# An antibody Fv on HypA: substitutions at the interface

This site asks one antibody surface to solve two chemical problems at once. The target, the hydrogenase maturation factor HypA from Sporolactobacillus, offers greasy side chains (Val33, Leu40, Pro41, Phe46, Leu68) set among charged ones of both signs (Asp42, Glu49, Asp67 and Glu85 against Arg53, Arg65 and Arg70). A binder has to cover the first group without leaving the second unpaired. HypA is known for helping to deliver nickel to hydrogenases.

Everything below, structures and outcomes alike, comes from a structural model; the effects are plausible predictions that no experiment has checked.

The binder is an antibody Fv. H: marks its heavy chain and L: its light chain, while residues without a prefix belong to the target. Numbering is sequential along each chain, not an antibody scheme.

Target sequence: MHEMGLMEDAIQIVSEDAEKHGFRNIDSVTLIVGDLSNVLPDALQFAFEAIKRSGESPLLSAQTRLDLIRERGRAKCTVCEIEYEPTQYLAICPECGMPFGVLLSGETFKIESYEGS

Starting design: VH: DVQLQESGPSLVKPSQTLSLTCSVTGDFTIDDSLSWIRKFPGNRLEYMGYVFFDGDTYYNPSLKSRISITRDTSKNQYYLDLNSVTTEDTATYYCANYLGSYWGQGTLVTVSA VL: DIVLTQSPATLSVTPGNSVSLSCRASQSVYSHLHWYQQKSHESPRLLIKYYWWRDSGIPSRFRGRGRGTRFRLSINSVETEDFGMYFCQQTLSLPYTFGGGTKLEIK

In silico complex, binder last:
């Protein structure tokens, strides 16, 4: 599953950094998920639960939470110069109907922060 | 194309055990975890508990030791047992996948002498 | 238990107008807030998961916003099929809880 691999990678990065800083626990992980990132929030949450229950990540506990922050998708038509919320990666302009939109945001998937203790 | 359907008695006497089955059909892609939710007269929803894909269970403390949620993965069936019912357990009972995107039709269970 | 308070209890609207429904949590639920619709004689239908993500097949006129303790569900240009009950649910901590609901009805 695409989201399982993403979550495993994120947890590895966070865990390595937490160990370097002497944390015994990860209390929370916060991820930014863009509208056009091709990442499903429910699949991501399910992957997180599975990793917690596997026991393979000792800094995670049943109380560790995954929090998600939305990155809104935005595009600008290079012809009409309007800004709009694209419905898909090919940012078709709602005014002229042409695929001349340049994405301004919405493709992000990244670790925003984590909290250790 | 996932479908859930509750089945069981519509009338149960006080002090008896309420037993319901949730049958799952269709392509259950990732979510083998199932929840039971009930809706009381007056539109109040109560989350009863779940069984997760690894067999782990969670129960609403308000139901304490009265509730048991089990599964038979070979039959794609999930079971709710609620012991020692009273008239206050009269509700429409739903099964739903853990993520809440698929719900059964619901079954009204009346607890009456 | 985390208490979810929905307001208003009833919201009357003429089709074509837009509405916004409120859900307030007694403590932060971060992103773990979901929205359901339930019409008469139907099962609940998931609309929005994790405060903003529309479930598959949900029309774009439904939009969620907020985070933490204050959440809103917006319905742009209400259609006749939108009338019914709306519930918020938190899944941050057990027991998971639902709000008391908002009834959306025709004016």
């Amino acid at each position: 599953m695409h989201e399982m691999g993403l979550m495993e990678d994120a947890i590895q990065i966070v865990s390595e950094d937490a160990e370097k800083h002497g944390f015994r626990n990860i209390d929370s992980v916060t991820l930014i998920v863009g509208d056009l990132s091709n990442v499903l929030p429910d699949a991501l949450q399910f992957a997180f639960e599975a990793i917690k229950r596997s026991g393979e990540s000792p800094l995670l506990s049943a109380q560790t939470r995954l929090d998600l922050i939305r990155e809104r998708g935005r595009a600008k038509c290079t012809v009409c110069e309007i800004e709009y919320e694209p419905t898909q990666y090919l940012a078709i302009c709602p005014e002229c109907g042409m695929p001349f939109g340049v994405l301004l945001s919405g493709e992000t998937f990244k670790i925003e922060s984590y909290e250790g203790s | 194309d996932v479908q859930l359907q509750e089945s069981g008695p519509s009338l149960v006497k006080p002090s008896q055990t309420l037993s319901l089955t949730c049958s799952v059909t269709g392509d259950f892609t990732i979510d083998d975890s199932l929840s039971w939710i009930r809706k009381f007269p007056g539109n109040r929803l109560e989350y009863m508990g779940y069984v997760f894909f690894d067999g782990d269970t969670y129960y609403n403390p308000s139901l304490k030791s009265r509730i048991s949620i089990t599964r038979d993965t070979s039959k794609n069936q999930y079971y709710l047992d609620l012991n020692s019912v009273t008239t206050e357990d009269t509700a429409t009972y739903y099964c739903a996948n853990y993520l809440g995107s698929y719900w059964g039709q619901g079954t009204l269970v009346t607890v009456s002498a | 238990d985390i208490v979810l308070t929905q307001s208003p209890a009833t919201l009357s609207v003429t089709p074509g107008n837009s509405v916004s429904l409120s859900c307030r949590a007694s403590q932060s639920v971060y992103s773990h807030l979901h929205w359901y619709q339930q019409k008469s004689h139907e099962s609940p239908r998931l609309l929005i998961k994790y405060y903003w993500w529309r479930d598959s097949g949900i029309p774009s006129r439904f939009r969620g916003r907020g985070r933490g303790t204050r959440f809103r569900l917006s319905i742009n240009s209400v259609e006749t099929e939108d009338f019914g009950m709306y519930f918020c649910q938190q899944t941050l901590s057990l027991p998971y809880t639902f709000g008391g609901g908002t009834k959306l009805e025709i004016k």

In the starting model, the heavy chain covers the helix around Phe46 and Arg53. There H:Asp54 and H:Asp56 form salt bridges with Arg53, while H:Ile30, H:Phe52 and H:Phe53 supply nonpolar contact. The light chain covers Pro41 and the strand from Arg65 to Arg70, using a run of large CDR-L2 residues, L:Tyr50 to L:Trp53, and hydrogen bonds from CDR-L1. Each mutant below is compared with the reference, the best design so far, which at first is this starting design.

## 1. L:Y50E

L:Tyr50 sits in CDR-L2 and packs against Pro41, Asp42, Gln45 and Leu68. The substitution puts a shorter, acidic side chain there.

The mutant ranks far worse, and the reference stays as it is. L:Glu50 still touches Pro41, Gln45 and Leu68 and gains a hydrogen bond to Gln45, but contact with Asp42 is gone, as is the salt bridge from H:Asp54 to Arg53. A likely reason is that a negative charge replaces an aromatic ring close to the acidic Asp42.

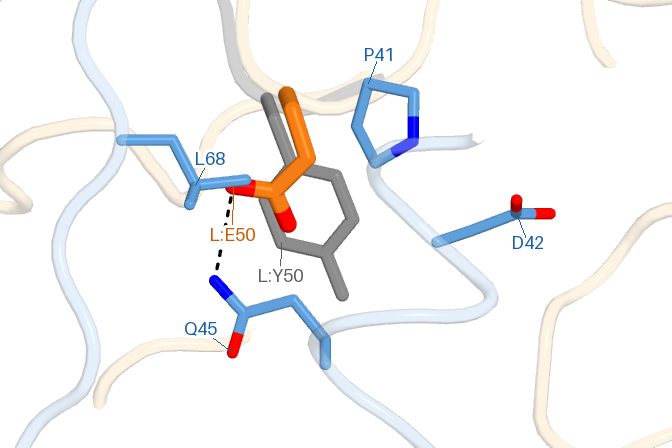
Close-up of L:Y50E with target residues Pro41, Asp42, Gln45 and Leu68; the old side chain is gray, the new one orange and the target's residues blue. Throughout, dashed lines are the polar contacts of just the one model drawn; the text counts only contacts that most of the models share.

## 2. H:D56Q

H:Asp56, in CDR-H2, is one of two aspartates that form salt bridges with Arg53. Glutamine keeps the polarity but drops the charge.

Predicted affinity decreases, so the reference is unchanged. H:Gln56 only brushes against Arg53. The neutral side chain cannot form a salt bridge with the arginine, which probably accounts for the loss even with H:Asp54 nearby.

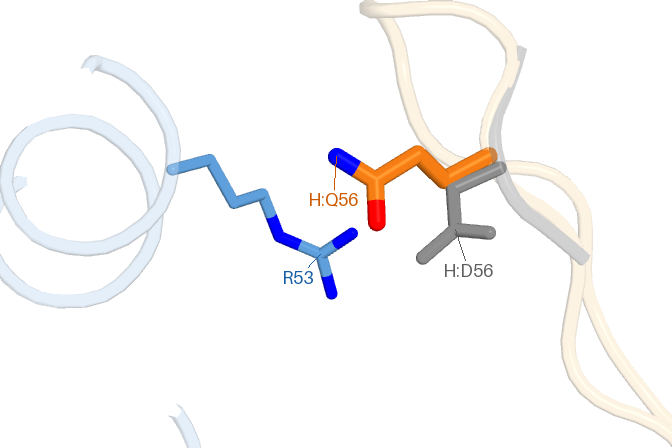
Close-up of H:D56Q with target residue Arg53.

## 3. L:W53R

L:Trp53, near the end of CDR-L2, packs on Leu40 and Pro41. The substitution exchanges this broad aromatic side chain for a long, positively charged one.

It is predicted to be severely damaging, and the reference is kept. The model does not settle on a reliable position for the mutant at the interface, so there are no new contacts to read. Arginine is presumably a poor partner for the nonpolar surface of Leu40 and Pro41.

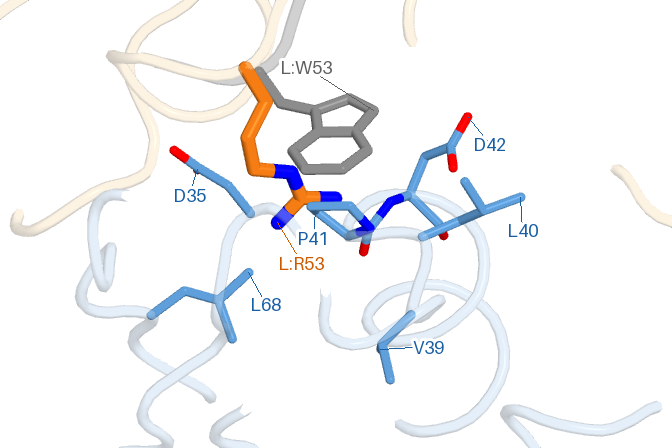
Close-up of L:W53R, with the variant laid onto the earlier design's pose, and target residues Asp35, Val39, Leu40, Pro41, Asp42 and Leu68.

## 4. H:L99F

H:Leu99 lies in the short CDR-H3 and packs on Asp42, a charged neighbor for an aliphatic side chain. Phenylalanine is also nonpolar, but larger and aromatic.

The modelled interface improves, and this mutant becomes the new reference. H:Phe99 now packs on Gln45 and Phe46. The gain plausibly comes from aromatic contact with Phe46, which the leucine did not make.

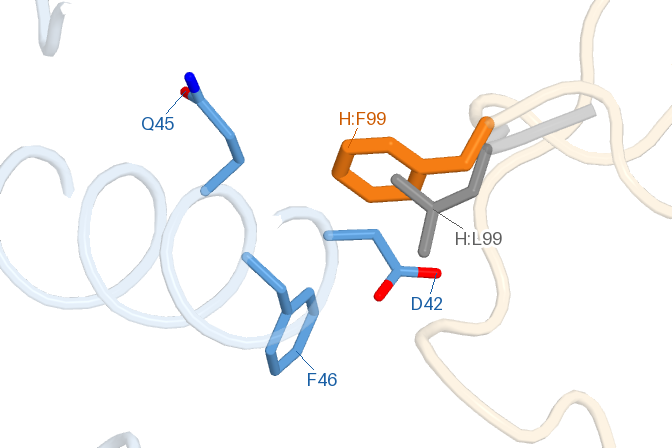
Close-up of H:L99F with target residues Asp42, Gln45 and Phe46.

## 5. H:I30F

H:Ile30, in CDR-H1, packs on Phe46 alone. Here too a phenylalanine takes the place of an aliphatic residue.

The substitution is predicted to be advantageous and is carried forward, so the reference now holds both H:Phe30 and H:Phe99. The new ring packs on Met1, Asp42 and Ala43 as well as Phe46. Its larger nonpolar surface probably explains the wider contact.

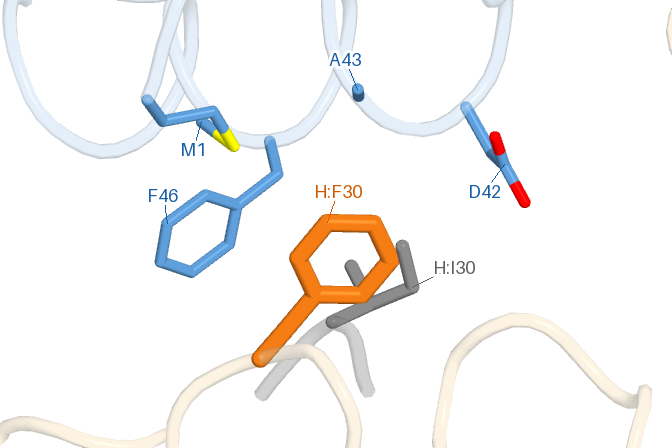
Close-up of H:I30F with target residues Met1, Asp42, Ala43 and Phe46.

## 6. L:Y51S

L:Tyr51, in the middle of CDR-L2, packs on Arg70 and its side chain hydrogen-bonds to that residue's backbone. Serine keeps a hydroxyl on a much smaller side chain.

This mutant ranks worse, leaving the reference in place. L:Ser51 makes no lasting contact with the target. Around it, L:Ser31 and L:Tyr50 stop packing on Leu68 and L:Trp52 loses its hydrogen bond to Asp35, while L:Trp53 picks up Val39 and L:Arg63 comes near the like-charged Arg70. Serine is probably too small to replace the tyrosine's contacts.

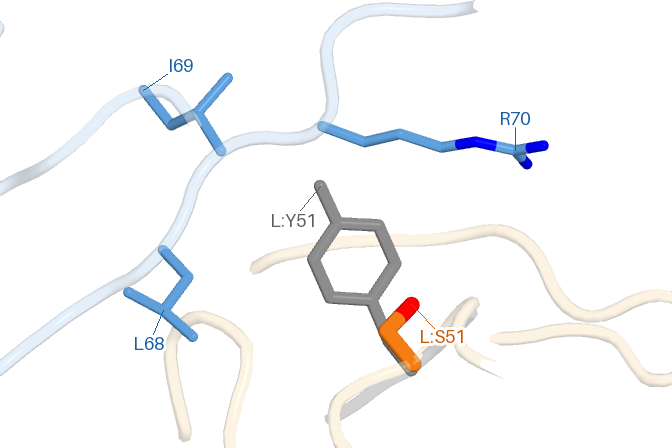
Close-up of L:Y51S with target residues Leu68, Ile69 and Arg70.

## 7. L:Y50V

L:Tyr50 still packs on Pro41, Asp42, Gln45 and Leu68 in the current reference. Valine is nonpolar, but small and not aromatic.

Predicted affinity drops sharply, and the reference does not change. L:Val50 keeps Pro41 and Leu68 but no longer reaches Asp42 or Gln45. Elsewhere, H:Phe99 loses its contact with Asp42, and L:Arg67 its hydrogen bond to the backbone of Leu68. The likely cause is lost size: valine is greasy enough for this spot but covers too little of it.

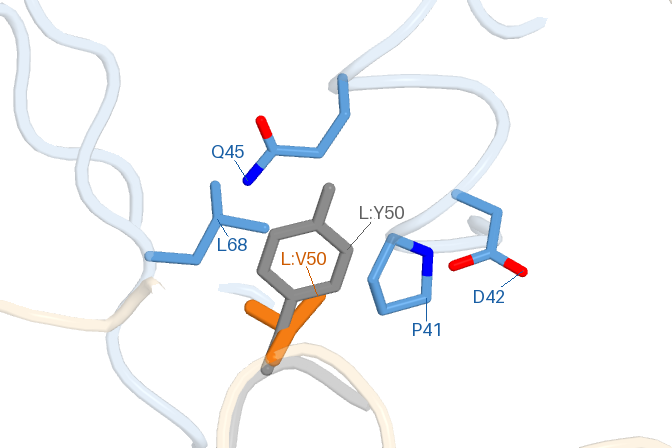
Close-up of L:Y50V with target residues Pro41, Asp42, Gln45 and Leu68.

## 8. L:Y50F

At the same position, phenylalanine keeps the tyrosine's ring and removes only its hydroxyl. The four contacts at stake are again Pro41, Asp42, Gln45 and Leu68.

The substitution is predicted to be tolerated: the mutant ranks about level with the reference, which is retained. L:Phe50 packs on the same four residues, and L:Leu92 gains contact with Arg65. The hydroxyl seems to matter little here, in keeping with a tyrosine that packs on the target without a listed hydrogen bond.

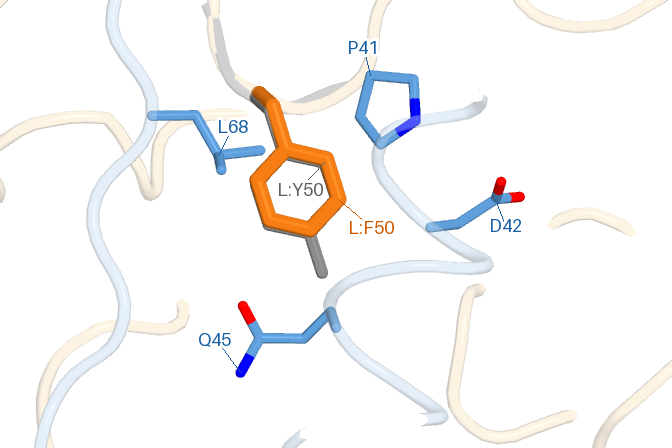
Close-up of L:Y50F with target residues Pro41, Asp42, Gln45 and Leu68.

## 9. L:W53Y

L:Trp53 packs on Leu40 and Pro41. Tyrosine is a smaller aromatic residue that carries a hydroxyl.

The mutant ranks better and becomes the reference, adding L:Tyr53 to the two heavy-chain phenylalanines. L:Tyr53 packs on the same two residues, while the neighboring L:Trp52 loses its hydrogen bond to Asp35. These contacts do not explain the gain; they show only that a smaller aromatic ring can still cover Leu40 and Pro41.

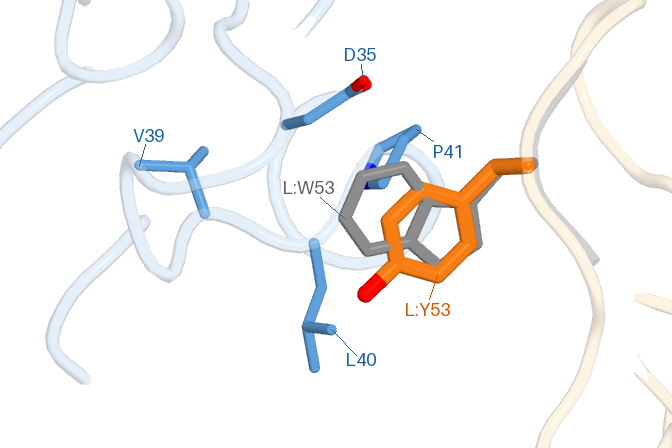
Close-up of L:W53Y with target residues Asp35, Val39, Leu40 and Pro41.

## 10. L:Y50F

This is the substitution of mutant 8 again, now beside L:Tyr53 instead of L:Trp53. L:Tyr50 has the same four packing partners as before.

No clear change is expected in predicted affinity, and the reference keeps its tyrosine. L:Phe50 again packs on Pro41, Asp42, Gln45 and Leu68. The ring appears to do the work with or without its hydroxyl, whichever of the two aromatics sits at L:53.

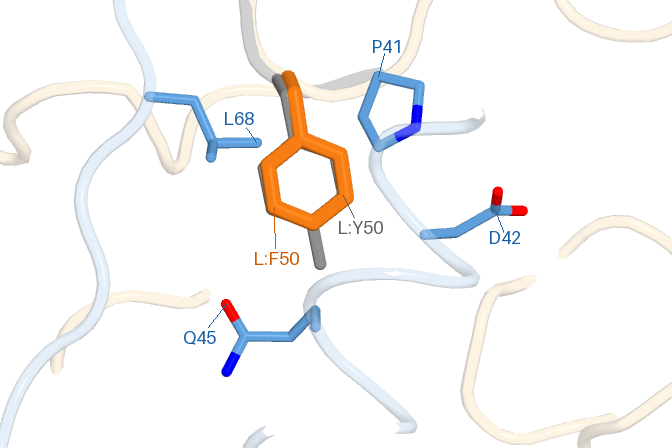
Close-up of L:Y50F, made on the later reference, with target residues Pro41, Asp42, Gln45 and Leu68.

## 11. L:S31Y

L:Ser31, in CDR-L1, is small but well connected. Its backbone and side chain both hydrogen-bond to Asp67, its side chain also hydrogen-bonds to the backbone of Leu68, and it packs on Leu68. Tyrosine keeps a hydroxyl but adds a large ring.

The substitution is expected to hurt, and the reference stands. L:Tyr31 packs on Asp67 and Ile69, but all the hydrogen bonds of the serine are gone. L:Tyr30, L:Tyr50 and L:Tyr51 each lose a packing contact, on Asp67, Leu68 and Arg70 respectively; L:His32 gains one on Arg65, and L:Arg63 comes near the like-charged Arg72. The bulkier side chain probably does not fit where the serine did.

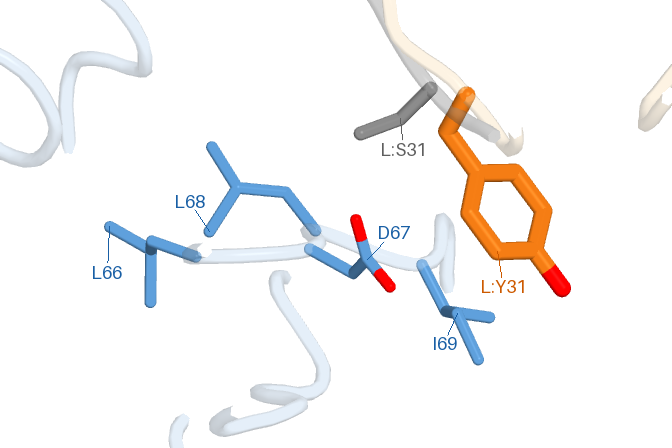
Close-up of L:S31Y with target residues Leu66, Asp67, Leu68 and Ile69.

## 12. H:F30L

H:Phe30 packs on Met1, Asp42, Ala43 and Phe46. Leucine is still nonpolar, but it is smaller and has no ring.

Judged against the reference, the mutant ranks worse and is not carried forward. H:Leu30 only grazes Met1 and Phe46. Nonpolar character alone seems insufficient here; the size and aromatic ring of phenylalanine probably provide the reach.

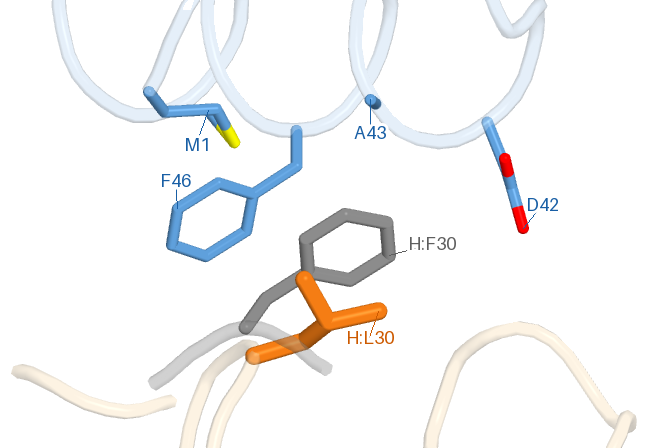
Close-up of H:F30L with target residues Met1, Asp42, Ala43 and Phe46.

## 13. L:Y50H

Histidine at L:50 keeps an aromatic ring, though a smaller and more polar one than that of the tyrosine packed on Pro41, Asp42, Gln45 and Leu68.

The modelled interface deteriorates, and the reference remains. L:His50 packs on Pro41, Gln45 and Leu68 and gains a hydrogen bond to Asp42, while L:Arg63 sits near the like-charged Arg72. The new hydrogen bond evidently does not make up for the change in the model, perhaps because the smaller, polar ring suits the nonpolar part of the patch less well.

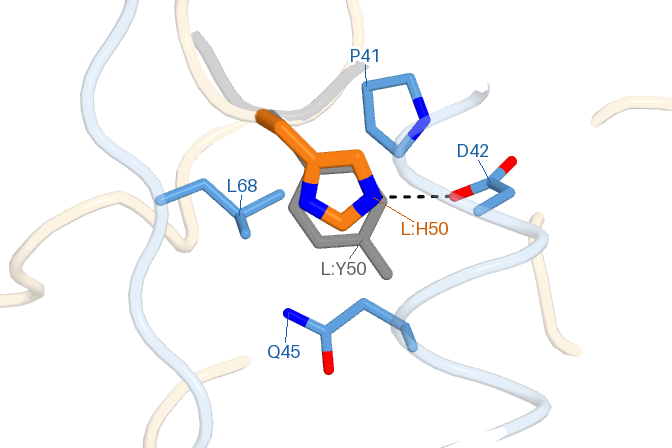
Close-up of L:Y50H with target residues Pro41, Asp42, Gln45 and Leu68.

## 14. L:Y50D

Aspartate replaces the same tyrosine with a short, acidic side chain, putting all four of its packing contacts at stake.

The mutant is predicted to be highly damaging, so the reference is untouched. L:Asp50 packs on nothing and lies near Asp42, which has the same charge. The salt bridge from L:Lys49 to Asp42 disappears, along with L:Tyr53's contact with Leu40 and L:Arg67's hydrogen bond to the backbone of Leu68. Charge repulsion and the missing ring both fit this result.

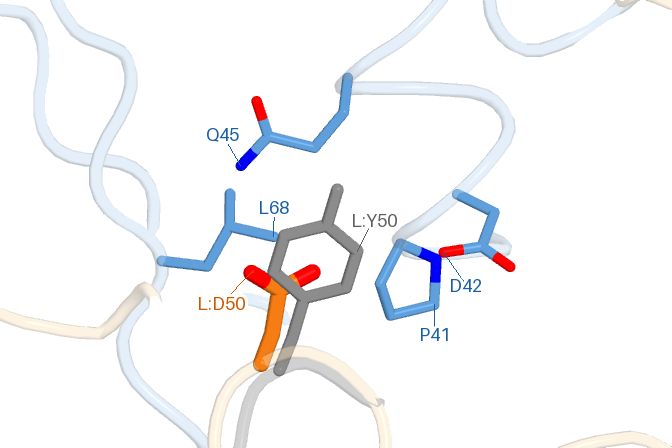
Close-up of L:Y50D with target residues Pro41, Asp42, Gln45 and Leu68.

## 15. H:F99I

In the current reference, H:Phe99 packs on Asp42, Gln45 and Phe46. Isoleucine is nonpolar but aliphatic and smaller.

Predicted affinity decreases, and H:Phe99 stays in the reference. H:Ile99 makes no stable contact with the target. The likely reason is that it lacks the size and the aromatic ring that meet Phe46.

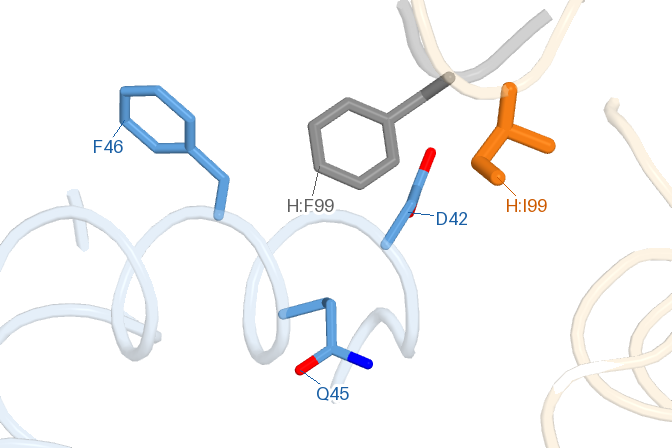
Close-up of H:F99I with target residues Asp42, Gln45 and Phe46.

## 16. H:F30N

Asparagine at H:30 swaps the ring that packs on Met1, Asp42, Ala43 and Phe46 for a small polar side chain.

This one is predicted to be damaging, and the reference carries on unaltered. H:Asn30 hardly meets Phe46 and loses the other three residues. A small polar group is probably a poor match for a largely nonpolar pocket.

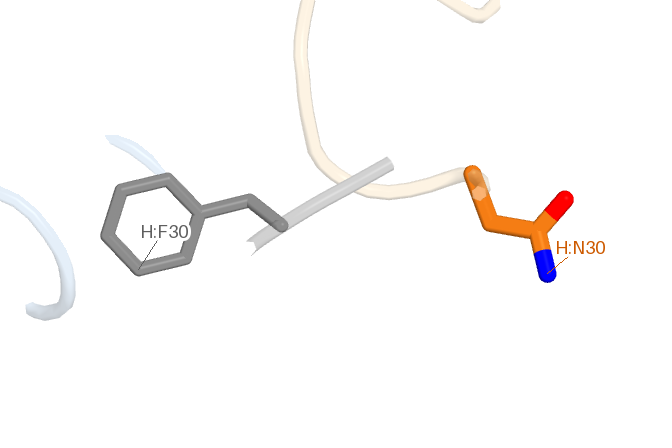
Close-up of H:F30N, with the old binder laid onto the new pose; no target residue is close enough to be drawn.

## 17. L:Y51W

L:Tyr51 both packs on Arg70 and hydrogen-bonds to its backbone. Tryptophan is aromatic too, but larger.

The mutant ranks far worse, and the reference is kept. L:Trp51 still packs on Arg70 but loses the hydrogen bond. Farther away, H:Asp31 loses its contact with Phe46 and L:Arg67 its hydrogen bond to the backbone of Leu68. Tryptophan may simply be too large here, though the contacts do not prove it.

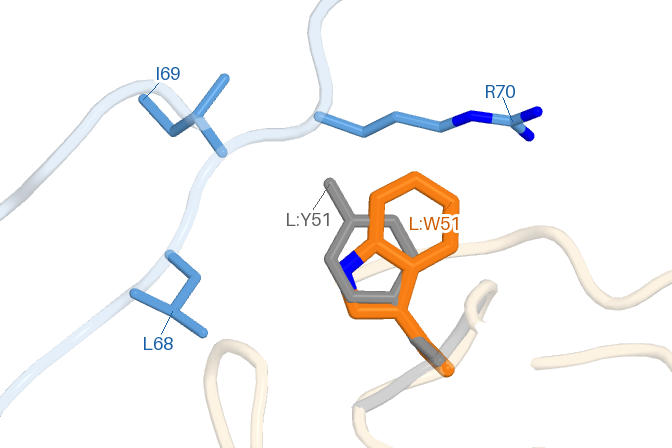
Close-up of L:Y51W with target residues Leu68, Ile69 and Arg70.

## The final design

The best design overall is the reference left after mutant 17. It carries H:I30F/H:L99F/L:W53Y and ranks far better than the starting design.

Final design: VH: DVQLQESGPSLVKPSQTLSLTCSVTGDFTFDDSLSWIRKFPGNRLEYMGYVFFDGDTYYNPSLKSRISITRDTSKNQYYLDLNSVTTEDTATYYCANYFGSYWGQGTLVTVSA VL: DIVLTQSPATLSVTPGNSVSLSCRASQSVYSHLHWYQQKSHESPRLLIKYYWYRDSGIPSRFRGRGRGTRFRLSINSVETEDFGMYFCQQTLSLPYTFGGGTKLEIK

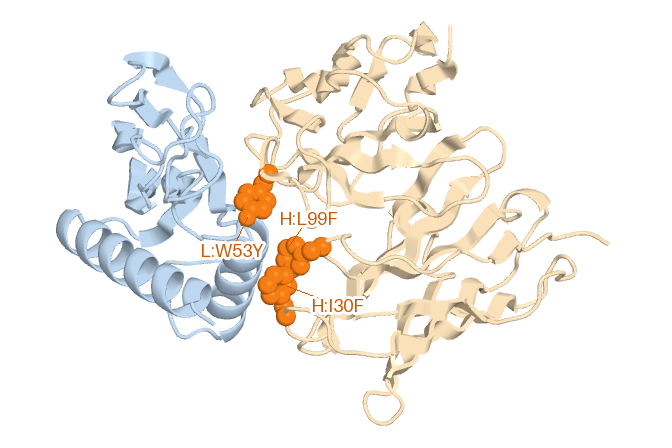
The whole final complex, with the target pale blue, the binder pale orange, and the side chains that differ from the starting design shown as orange spheres.

## What this target wants from a binder

The predictions favor aromatic side chains over the target's helix. At H:30 and H:99, phenylalanine ranks better than every alternative tried: isoleucine, leucine and asparagine at H:30, leucine and isoleucine at H:99. Both rings meet Phe46, and aliphatic residues do not match them.

L:50, facing Pro41, Asp42, Gln45 and Leu68, needs a full-sized aromatic ring. Tyrosine and phenylalanine are about equal, histidine is worse, and valine, glutamate and aspartate are far worse. Acidic residues are best avoided so close to Asp42. At L:53, over Leu40 and Pro41, tyrosine ranks above tryptophan for reasons the contacts leave open, and arginine is strongly disfavored.

Other positions reward precise polar contacts. H:56 favors a negative charge facing Arg53, since neutral glutamine ranks worse. L:51 favors tyrosine, which both packs on Arg70 and hydrogen-bonds to its backbone; serine loses both contacts, and tryptophan keeps only the packing. L:31 favors a small serine that hydrogen-bonds to Asp67 and Leu68, at least over tyrosine, the only alternative tried.

Several other contacts, including the salt bridges of H:Asp54 with Arg53 and L:Lys49 with Asp42, are present in the final model but were never tested by substitution, so their importance remains an assumption. The general lesson is to match large aromatics to the nonpolar patches and opposite charges to the charged residues, and not to expect one new hydrogen bond to repay a lost ring.